Minibinder design against a Streptomyces ACT domain

A phenylalanine marks this site on the target, an ACT domain-containing protein from Streptomyces. It sits on a strand whose backbone is open for pairing, next to a helix and an arginine-bearing loop. The starting design is a 79-residue minibinder. Every structure and every effect on binding described here is computed, not measured.

Target sequence: MDHYIVSADLVPGNRSTSLRIMATLHSRNADIHEVSFRRRPAGTSVFSAVVCADPERLDHLVAALGRLVHVTGVTARRTPQVLRQP

Starting design: MKKKKIRDYSFVIIKDPEGKRYIYPLADNESEDEDEEYYVRVKFPSKTPKNKMIFITVEATSLEEALEKAKKEYSYLLQ

This is the structural model for those sequences.
């Protein structure tokens, strides 16, 4: 199991999008360690999560997120073990 | 104009392996203005794996009211 940063680009429209993303990650066995959300006034919004997941299922997870309403793009990359330290 | 709008507010309930319970608001509850920049970052307890997350939604007029309703309606998940 590895840590990934999963990022989803969002269009404006629905306040429940982060709930749907988190529920999807959780139902597909991704352990969510951290989330962030940024909304820009005239631009796209980005939801990001640091997750621990099975690498064999990562493509399926990305595809599932890409099917969500208001999600226009999904990327995932392995964290290089450079996590923030206290 | 004197009335607050009823909105949906969403939370996650996390139970750690030792049975301790947490409730967090989801990241996109906090702002009503689509034209304002908004940023939030939430770090979850590392001991609460995916099997301990329960997602809930309540109707309320503010985040504070929503949290109180969530604790009351879902108290059985927080004990």
């Amino acid at each position: 199991m590895d840590h990934y940063i999963v990022s989803a680009d969002l269009v404006p429209g629905n306040r429940s999008t982060s709930l749907r993303i988190m529920a999807t990650l959780h139902s597909r066995n991704a352990d969510i360690h951290e989330v962030s959300f940024r909304r820009r006034p005239a631009g796209t919004s980005v939801f990001s999560a640091v997750v621990c997941a099975d690498p064999e299922r990562l493509d399926h997870l990305v595809a599932a997120l890409g099917r969500l309403v208001h999600v226009t793009g999904v990327t995932a990359r392995r964290t290089p073990q450079v996590l923030r330290q206290p | 104009m004197k009335k607050k709008k009823i909105r949906d507010y969403s939370f996650v309930i996390i139970k750690d392996p030792e049975g301790k319970r947490y409730i967090y608001p989801l990241a996109d509850n906090e702002s009503e203005d689509e034209d304002e920049e908004y940023y939030v970052r939430v770090k979850f307890p590392s001991k609460t794996p995916k099997n301990k997350m329960i997602f809930i939604t309540v109707e309320a007029t503010s985040l504070e009211e929503a949290l109180e309703k969530a604790k009351k309606e879902y108290s059985y998940l927080l004990q």

That phenylalanine is the target's F37. The binder's third strand pairs with the target's, making backbone hydrogen bonds from Y38, V40, V42 and F44 to target R39, F37, V35 and H33, respectively. Its fourth strand meets the target's helix, and a long acidic loop reaches toward target R15 and R39. Each trial mutates the parent, meaning the best design so far.

The first trial is K50T, in a binder loop where the lysine rests against target D31. Predicted affinity is lower than the parent's, and the variant is not carried forward. No reliable bound structure emerges. Threonine is short and neutral, so it probably loses both the reach and the favorable charge that lysine offers the aspartate.

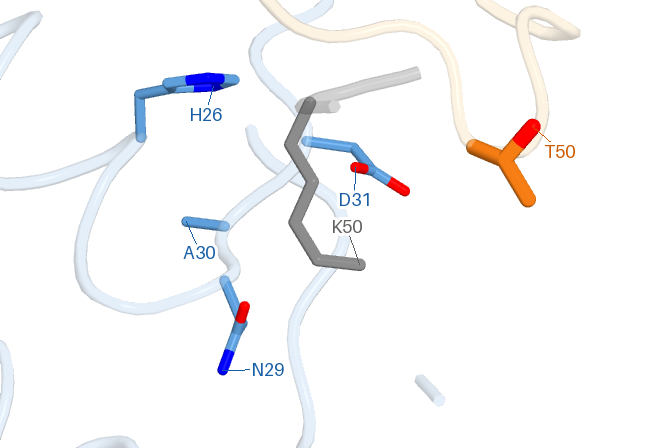
K50T overlaid on the parent's pose near target N29 and D31, with the old side chain gray, the new one orange and target residues blue. Each close-up shows one of several predicted models, with close polar atoms joined by dashes; the discussion ignores those that don't recur across predictions.

F44D changes a third-strand residue that lies against target M22, I32, H33 and V35 and shares a backbone hydrogen bond with H33. The predicted verdict on binding is strongly unfavorable, so F44 stays. The complex cannot be modelled with confidence. A likely reason is that aspartate takes a large nonpolar surface away from a mostly hydrophobic patch and puts a charge there.

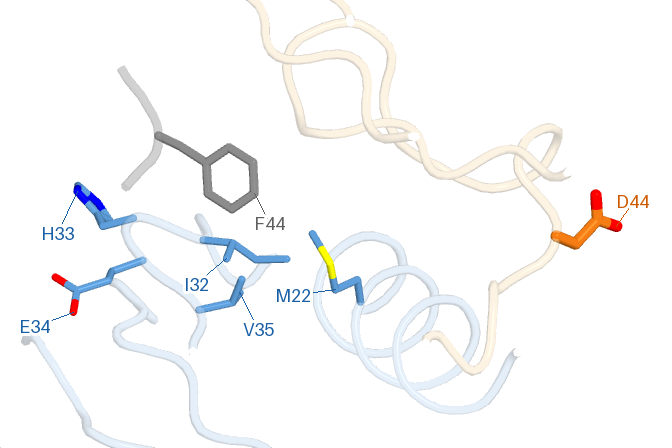
F44D overlaid on the parent's pose, with target M22, I32, H33 and V35.

N29E falls in the binder's long loop, where the backbone of N29 hydrogen-bonds to target R15. Predicted affinity is greatly diminished, and the parent stands. The variant has no dependable pose. A glutamate near an arginine looks attractive, but the original contact uses the main chain. Asparagine may support a loop shape that glutamate does not, particularly with acidic neighbors on both sides.

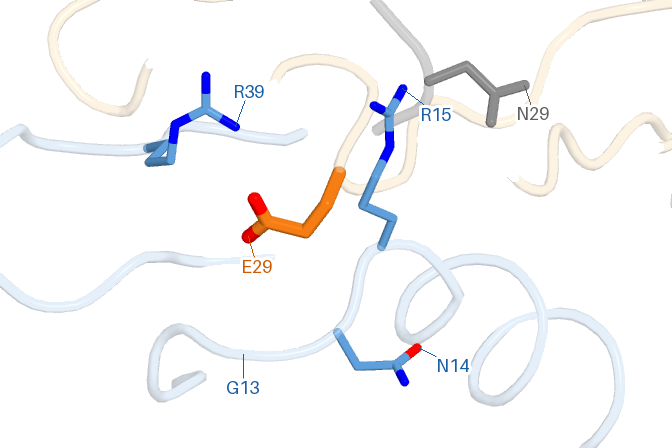
N29E overlaid on the parent's pose, near target R15 and R39.

Y39E/V42Q alters two positions in the third strand. Y39 lies against target S36 and R38, while V42 pairs with target V35 through the backbone. The consequence is stronger predicted binding, and this variant becomes the parent. E39 touches only R38, whose charge it complements. Q42 keeps the backbone bond and now also packs against V35, perhaps because it is longer. This trial alone cannot divide the credit.

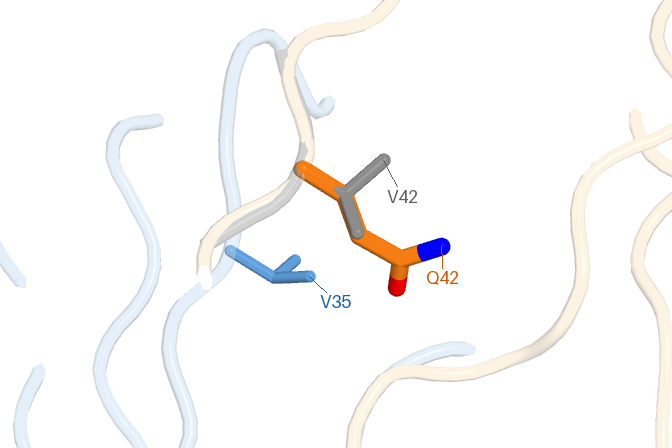
V42Q beside target V35.

E34S replaces a binder loop glutamate whose backbone hydrogen-bonds to target R39. The variant shows a gain in computed affinity and is carried forward. Serine makes the same backbone bond, so the contacts do not explain the gain. Removing one charge from a crowded run of acidic residues may ease repulsion within the loop.

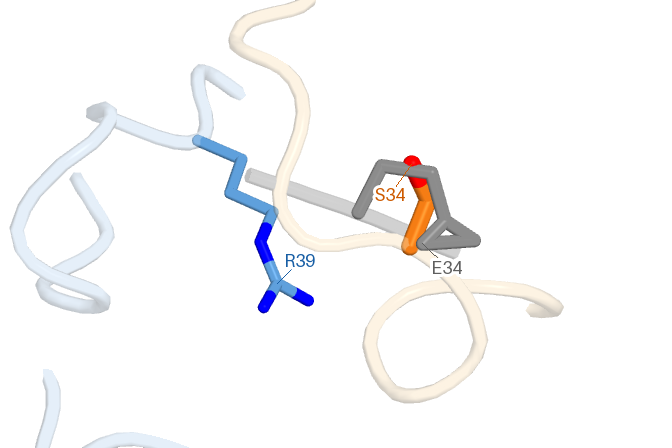
E34S beside target R39.

D35E lengthens the next residue in that loop, which only grazes target R39 and P41. The variant may well bind about as tightly as the parent, by prediction, and D35 is retained. Glutamate stays just as peripheral. Elsewhere, binder D28 picks up a hydrogen bond to the backbone of target T17, with no evident benefit. Either acid seems acceptable at a position so little engaged.

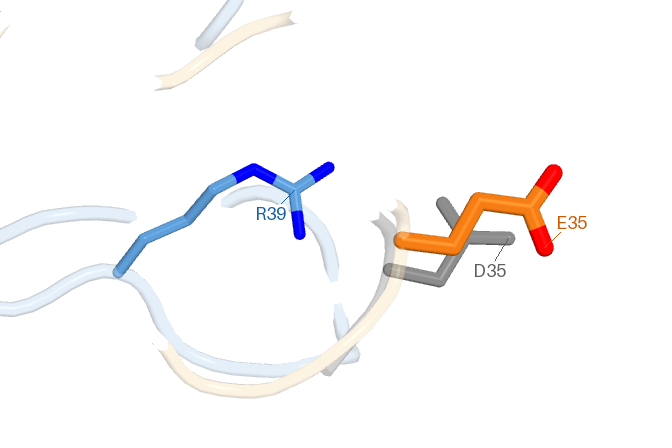
D35E beside target R39.

E32D/F44M combines a loop mutation with a strand mutation. Binder E32 lies against target R15, and F44 covers target M22, I32, H33 and V35. Predicted affinity is far lower than the parent's, and neither mutation is kept. D32 makes no lasting contact. M44 holds on to I32 and H33, including the backbone bond, but loses M22 and V35. Either loss could matter, though together with F44D the result suggests that this patch needs the breadth of a ring.

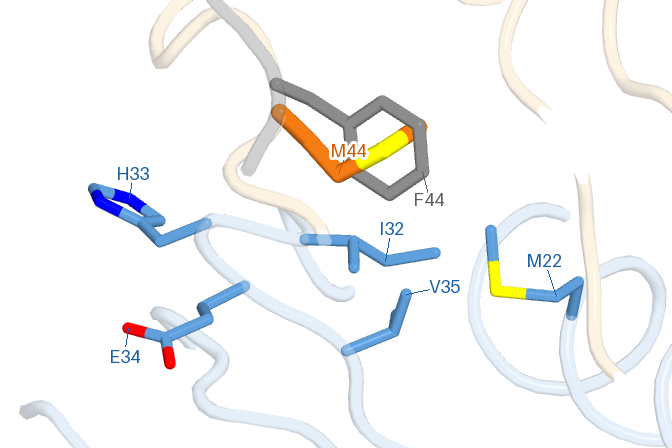
F44M with target M22, I32, H33 and V35.

L26H/F55L changes two binder residues facing the target's helix. L26, in a loop, touches target L19 and M22, and F55, in the fourth strand, touches L19, M22, A23 and H26. The computed verdict is strongly unfavorable, and the parent is unchanged. No convincing pose is found. One mutation adds polarity and the other removes bulk, so both plausibly weaken the nonpolar cover over the helix, but their effects cannot be separated.

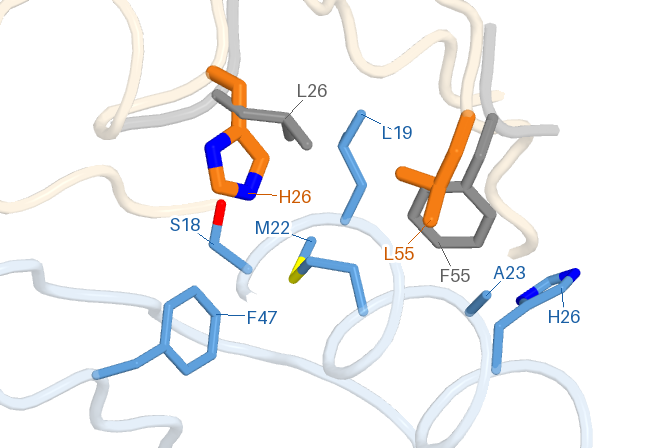
L26H/F55L with target L19, M22, A23 and H26.

D28E/F55P also involves F55 and its helix contacts. Binder D28 hydrogen-bonds to both the side chain and the backbone of target S18, and packs against S18 and F37. Predicted affinity falls steeply, so the pair is dropped. The bound arrangement is too uncertain to read. An extra methylene could carry the carboxylate past S18, while proline removes the aromatic ring and tends to disrupt strands. Either might be enough.

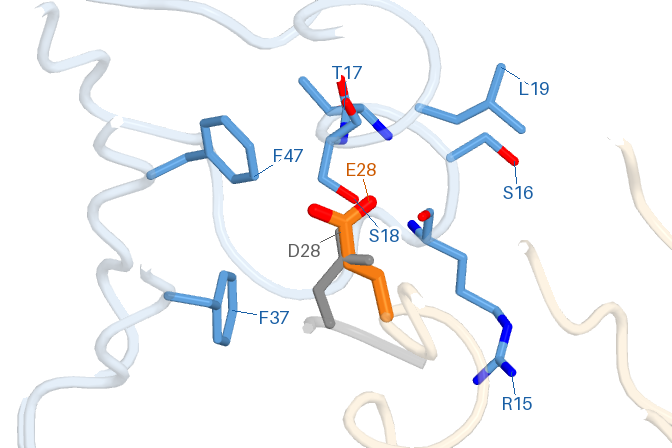
D28E overlaid on the parent's pose, near target T17, S18 and F37.

M53H sits in the fourth strand, where methionine packs against target H26 and I32 and its backbone hydrogen-bonds to H26. The consequence is much weaker predicted binding, and M53 remains. The model gives no trustworthy pose. A flexible, nonpolar chain probably fits between these two residues better than a rigid, polar ring does.

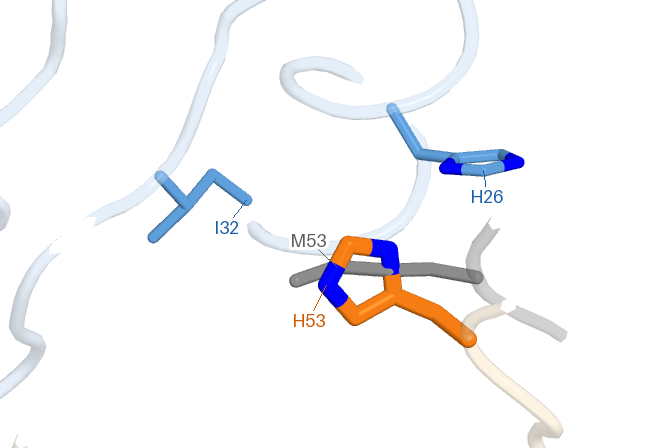
M53H with target H26 and I32.

E39Y restores the binder's original tyrosine in place of a glutamate that touches target R38. Computed affinity is essentially unchanged, and the parent keeps E39. Tyrosine regains its contact with target S36, and binder R41 gains packing against target E34. Since position 39 accepts either residue, the earlier gain from Y39E/V42Q more likely came from Q42, although the background now also includes E34S.

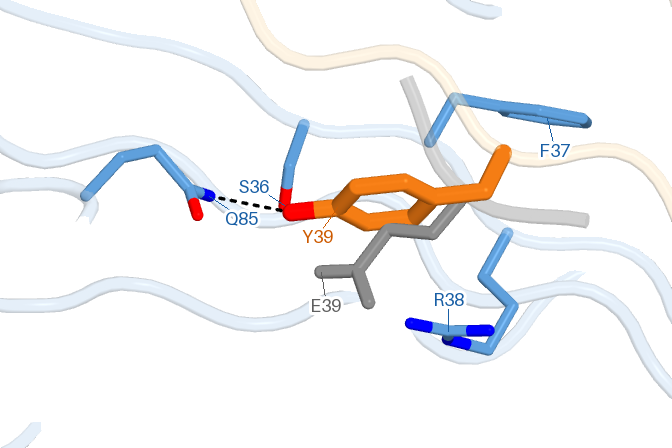
E39Y with target S36 and R38.

E37S/Q42Y replaces a binder loop glutamate that rests on target P41 and the glutamine paired with target V35. This variant is expected to bind far less tightly than the parent and is set aside. S37 still touches P41, and Y42 keeps the backbone bond and packs on V35, so the contacts offer little explanation. Losing a negative charge near target R38 could be responsible, as could the bulk of tyrosine.

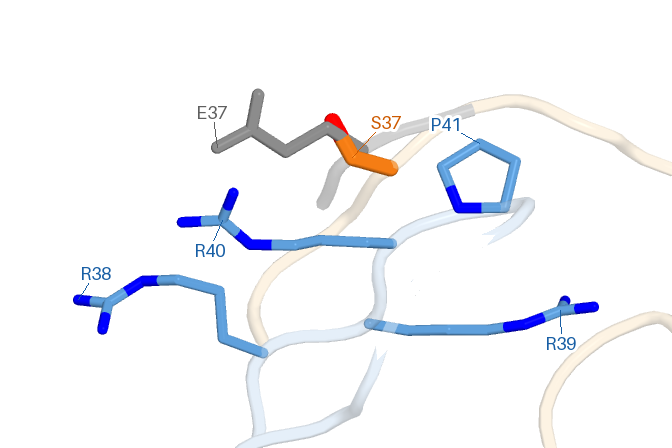
E37S with target R38 and P41.

E37D/R41H shortens that same glutamate beside target P41 and replaces a third-strand arginine that forms a salt bridge with target E34 and touches S36. Predicted affinity is higher, and the variant becomes the parent. D37 keeps P41 and forms a salt bridge with target R38. H41 keeps S36 but gives up the bridge to E34. The new ion pair may help, as may removing an arginine that in the starting design lay close to target R84. Neither mutation is tested alone.

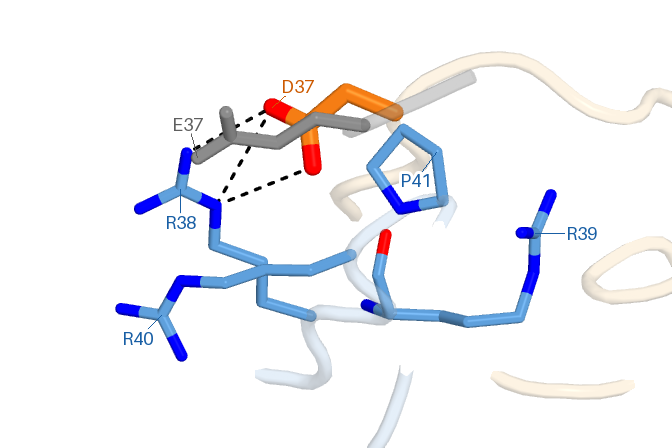
E37D with target R38 and P41.

D37I puts a branched, nonpolar side chain in place of the binder aspartate that pairs with target R38 and touches P41. The predicted verdict is unfavorable, so D37 stays. Isoleucine keeps the P41 contact but cannot form the salt bridge. Contacts gained elsewhere, from binder A27 to target F37 and binder D28 to target S18, do not compensate. This supports a preference for negative charge here, consistent with the result for E37S/Q42Y.

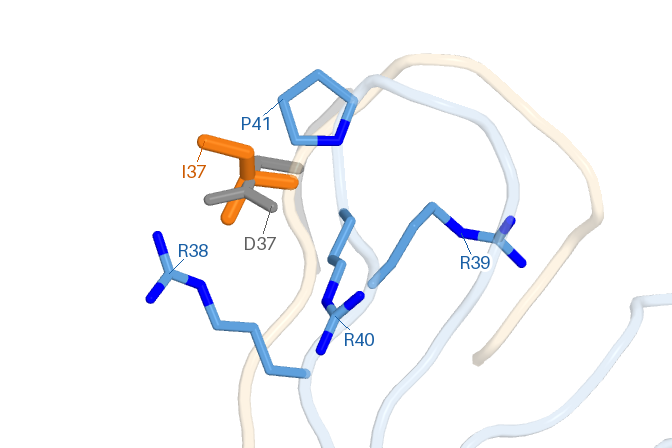
D37I with target R38 and P41.

S10N is in the binder's first strand, where serine makes only glancing contact with target L19. Predicted affinity improves over the parent, and the mutation is adopted. Asparagine hydrogen-bonds to the backbone of target R15 and packs against L19. Binder L26 also gains contact with target M22, and binder D28 gains hydrogen bonds to S18 and the backbone of T17. The longer amide appears to span a gap that serine cannot, which may settle the neighboring loop against the helix.

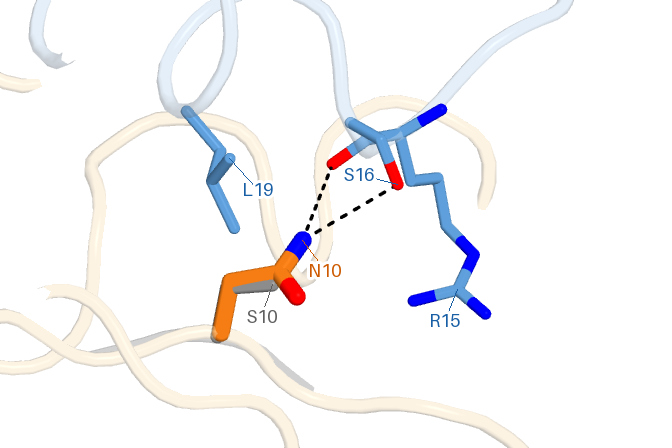
S10N with target R15 and L19.

K43R exchanges one basic residue for another in the third strand, where lysine lies against target E34. Predicted binding is preserved at about the parent's level, and K43 is retained. Arginine keeps the packing and adds a salt bridge to E34. The bridge may be too exposed to contribute much, and lysine already supplies a positive charge there.

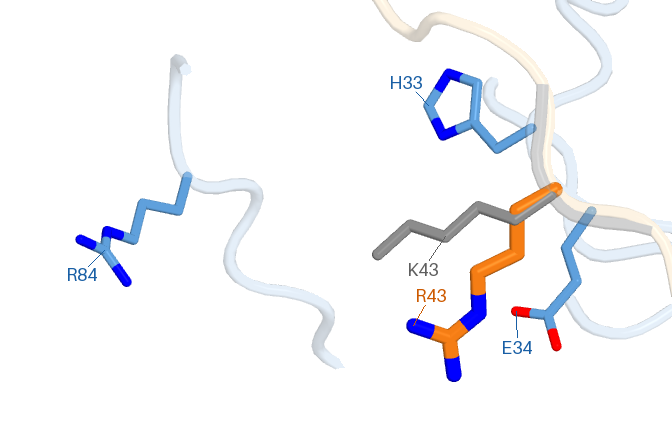
K43R with target E34 and R84.

The best design overall is the one produced by the S10N trial. It carries S10N/E34S/E37D/Y39E/R41H/V42Q, has a confidently modelled interface, and is predicted to bind far better than the starting design.

Final design: MKKKKIRDYNFVIIKDPEGKRYIYPLADNESEDSDEDYEVHQKFPSKTPKNKMIFITVEATSLEEALEKAKKEYSYLLQ

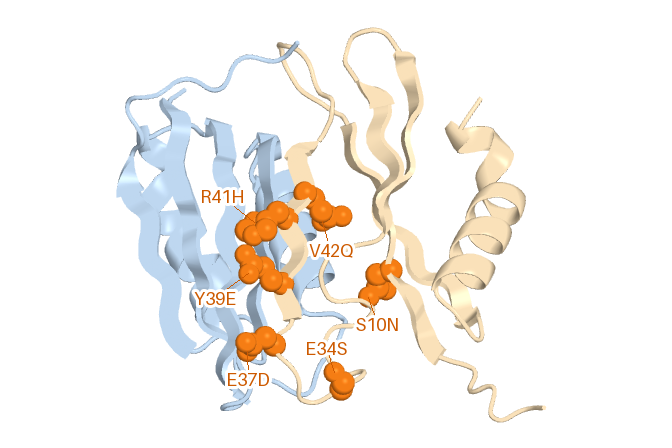
The final complex, with the target pale blue, the binder pale orange and the side chains that differ from the start shown as orange spheres.

The predictions favor a binder that pairs a strand with the target from H33 to R39 and covers the adjacent nonpolar surface. That means a broad aromatic side chain at binder position 44 over target M22, I32 and V35, and a flexible methionine at 53 against target H26 and I32. Binder L26 and F55 are worth keeping over target L19 and M22, although they are only ever mutated as part of a pair. Charge, added polarity and reduced bulk all accompany large predicted losses across this surface.

Around the target's R15 and S18, the predictions favor compact polar residues: asparagine at binder positions 10 and 29 and, less certainly, aspartate at 28. At the edges they favor lysine at binder position 50 near target D31, serine at 34, probably glutamine at 42, and an acid at 37 near target R38. That last pairing may be loose, since in the final model the salt bridge to R38 comes from binder E39, while D37 only touches P41. Binder positions 35, 39 and 43 tolerate the alternatives tried. Adding charge simply because an opposite charge is nearby is best avoided: glutamate at 29 is predicted to cost a great deal despite target R15, and the extra salt bridge from arginine at 43 brings no predicted gain.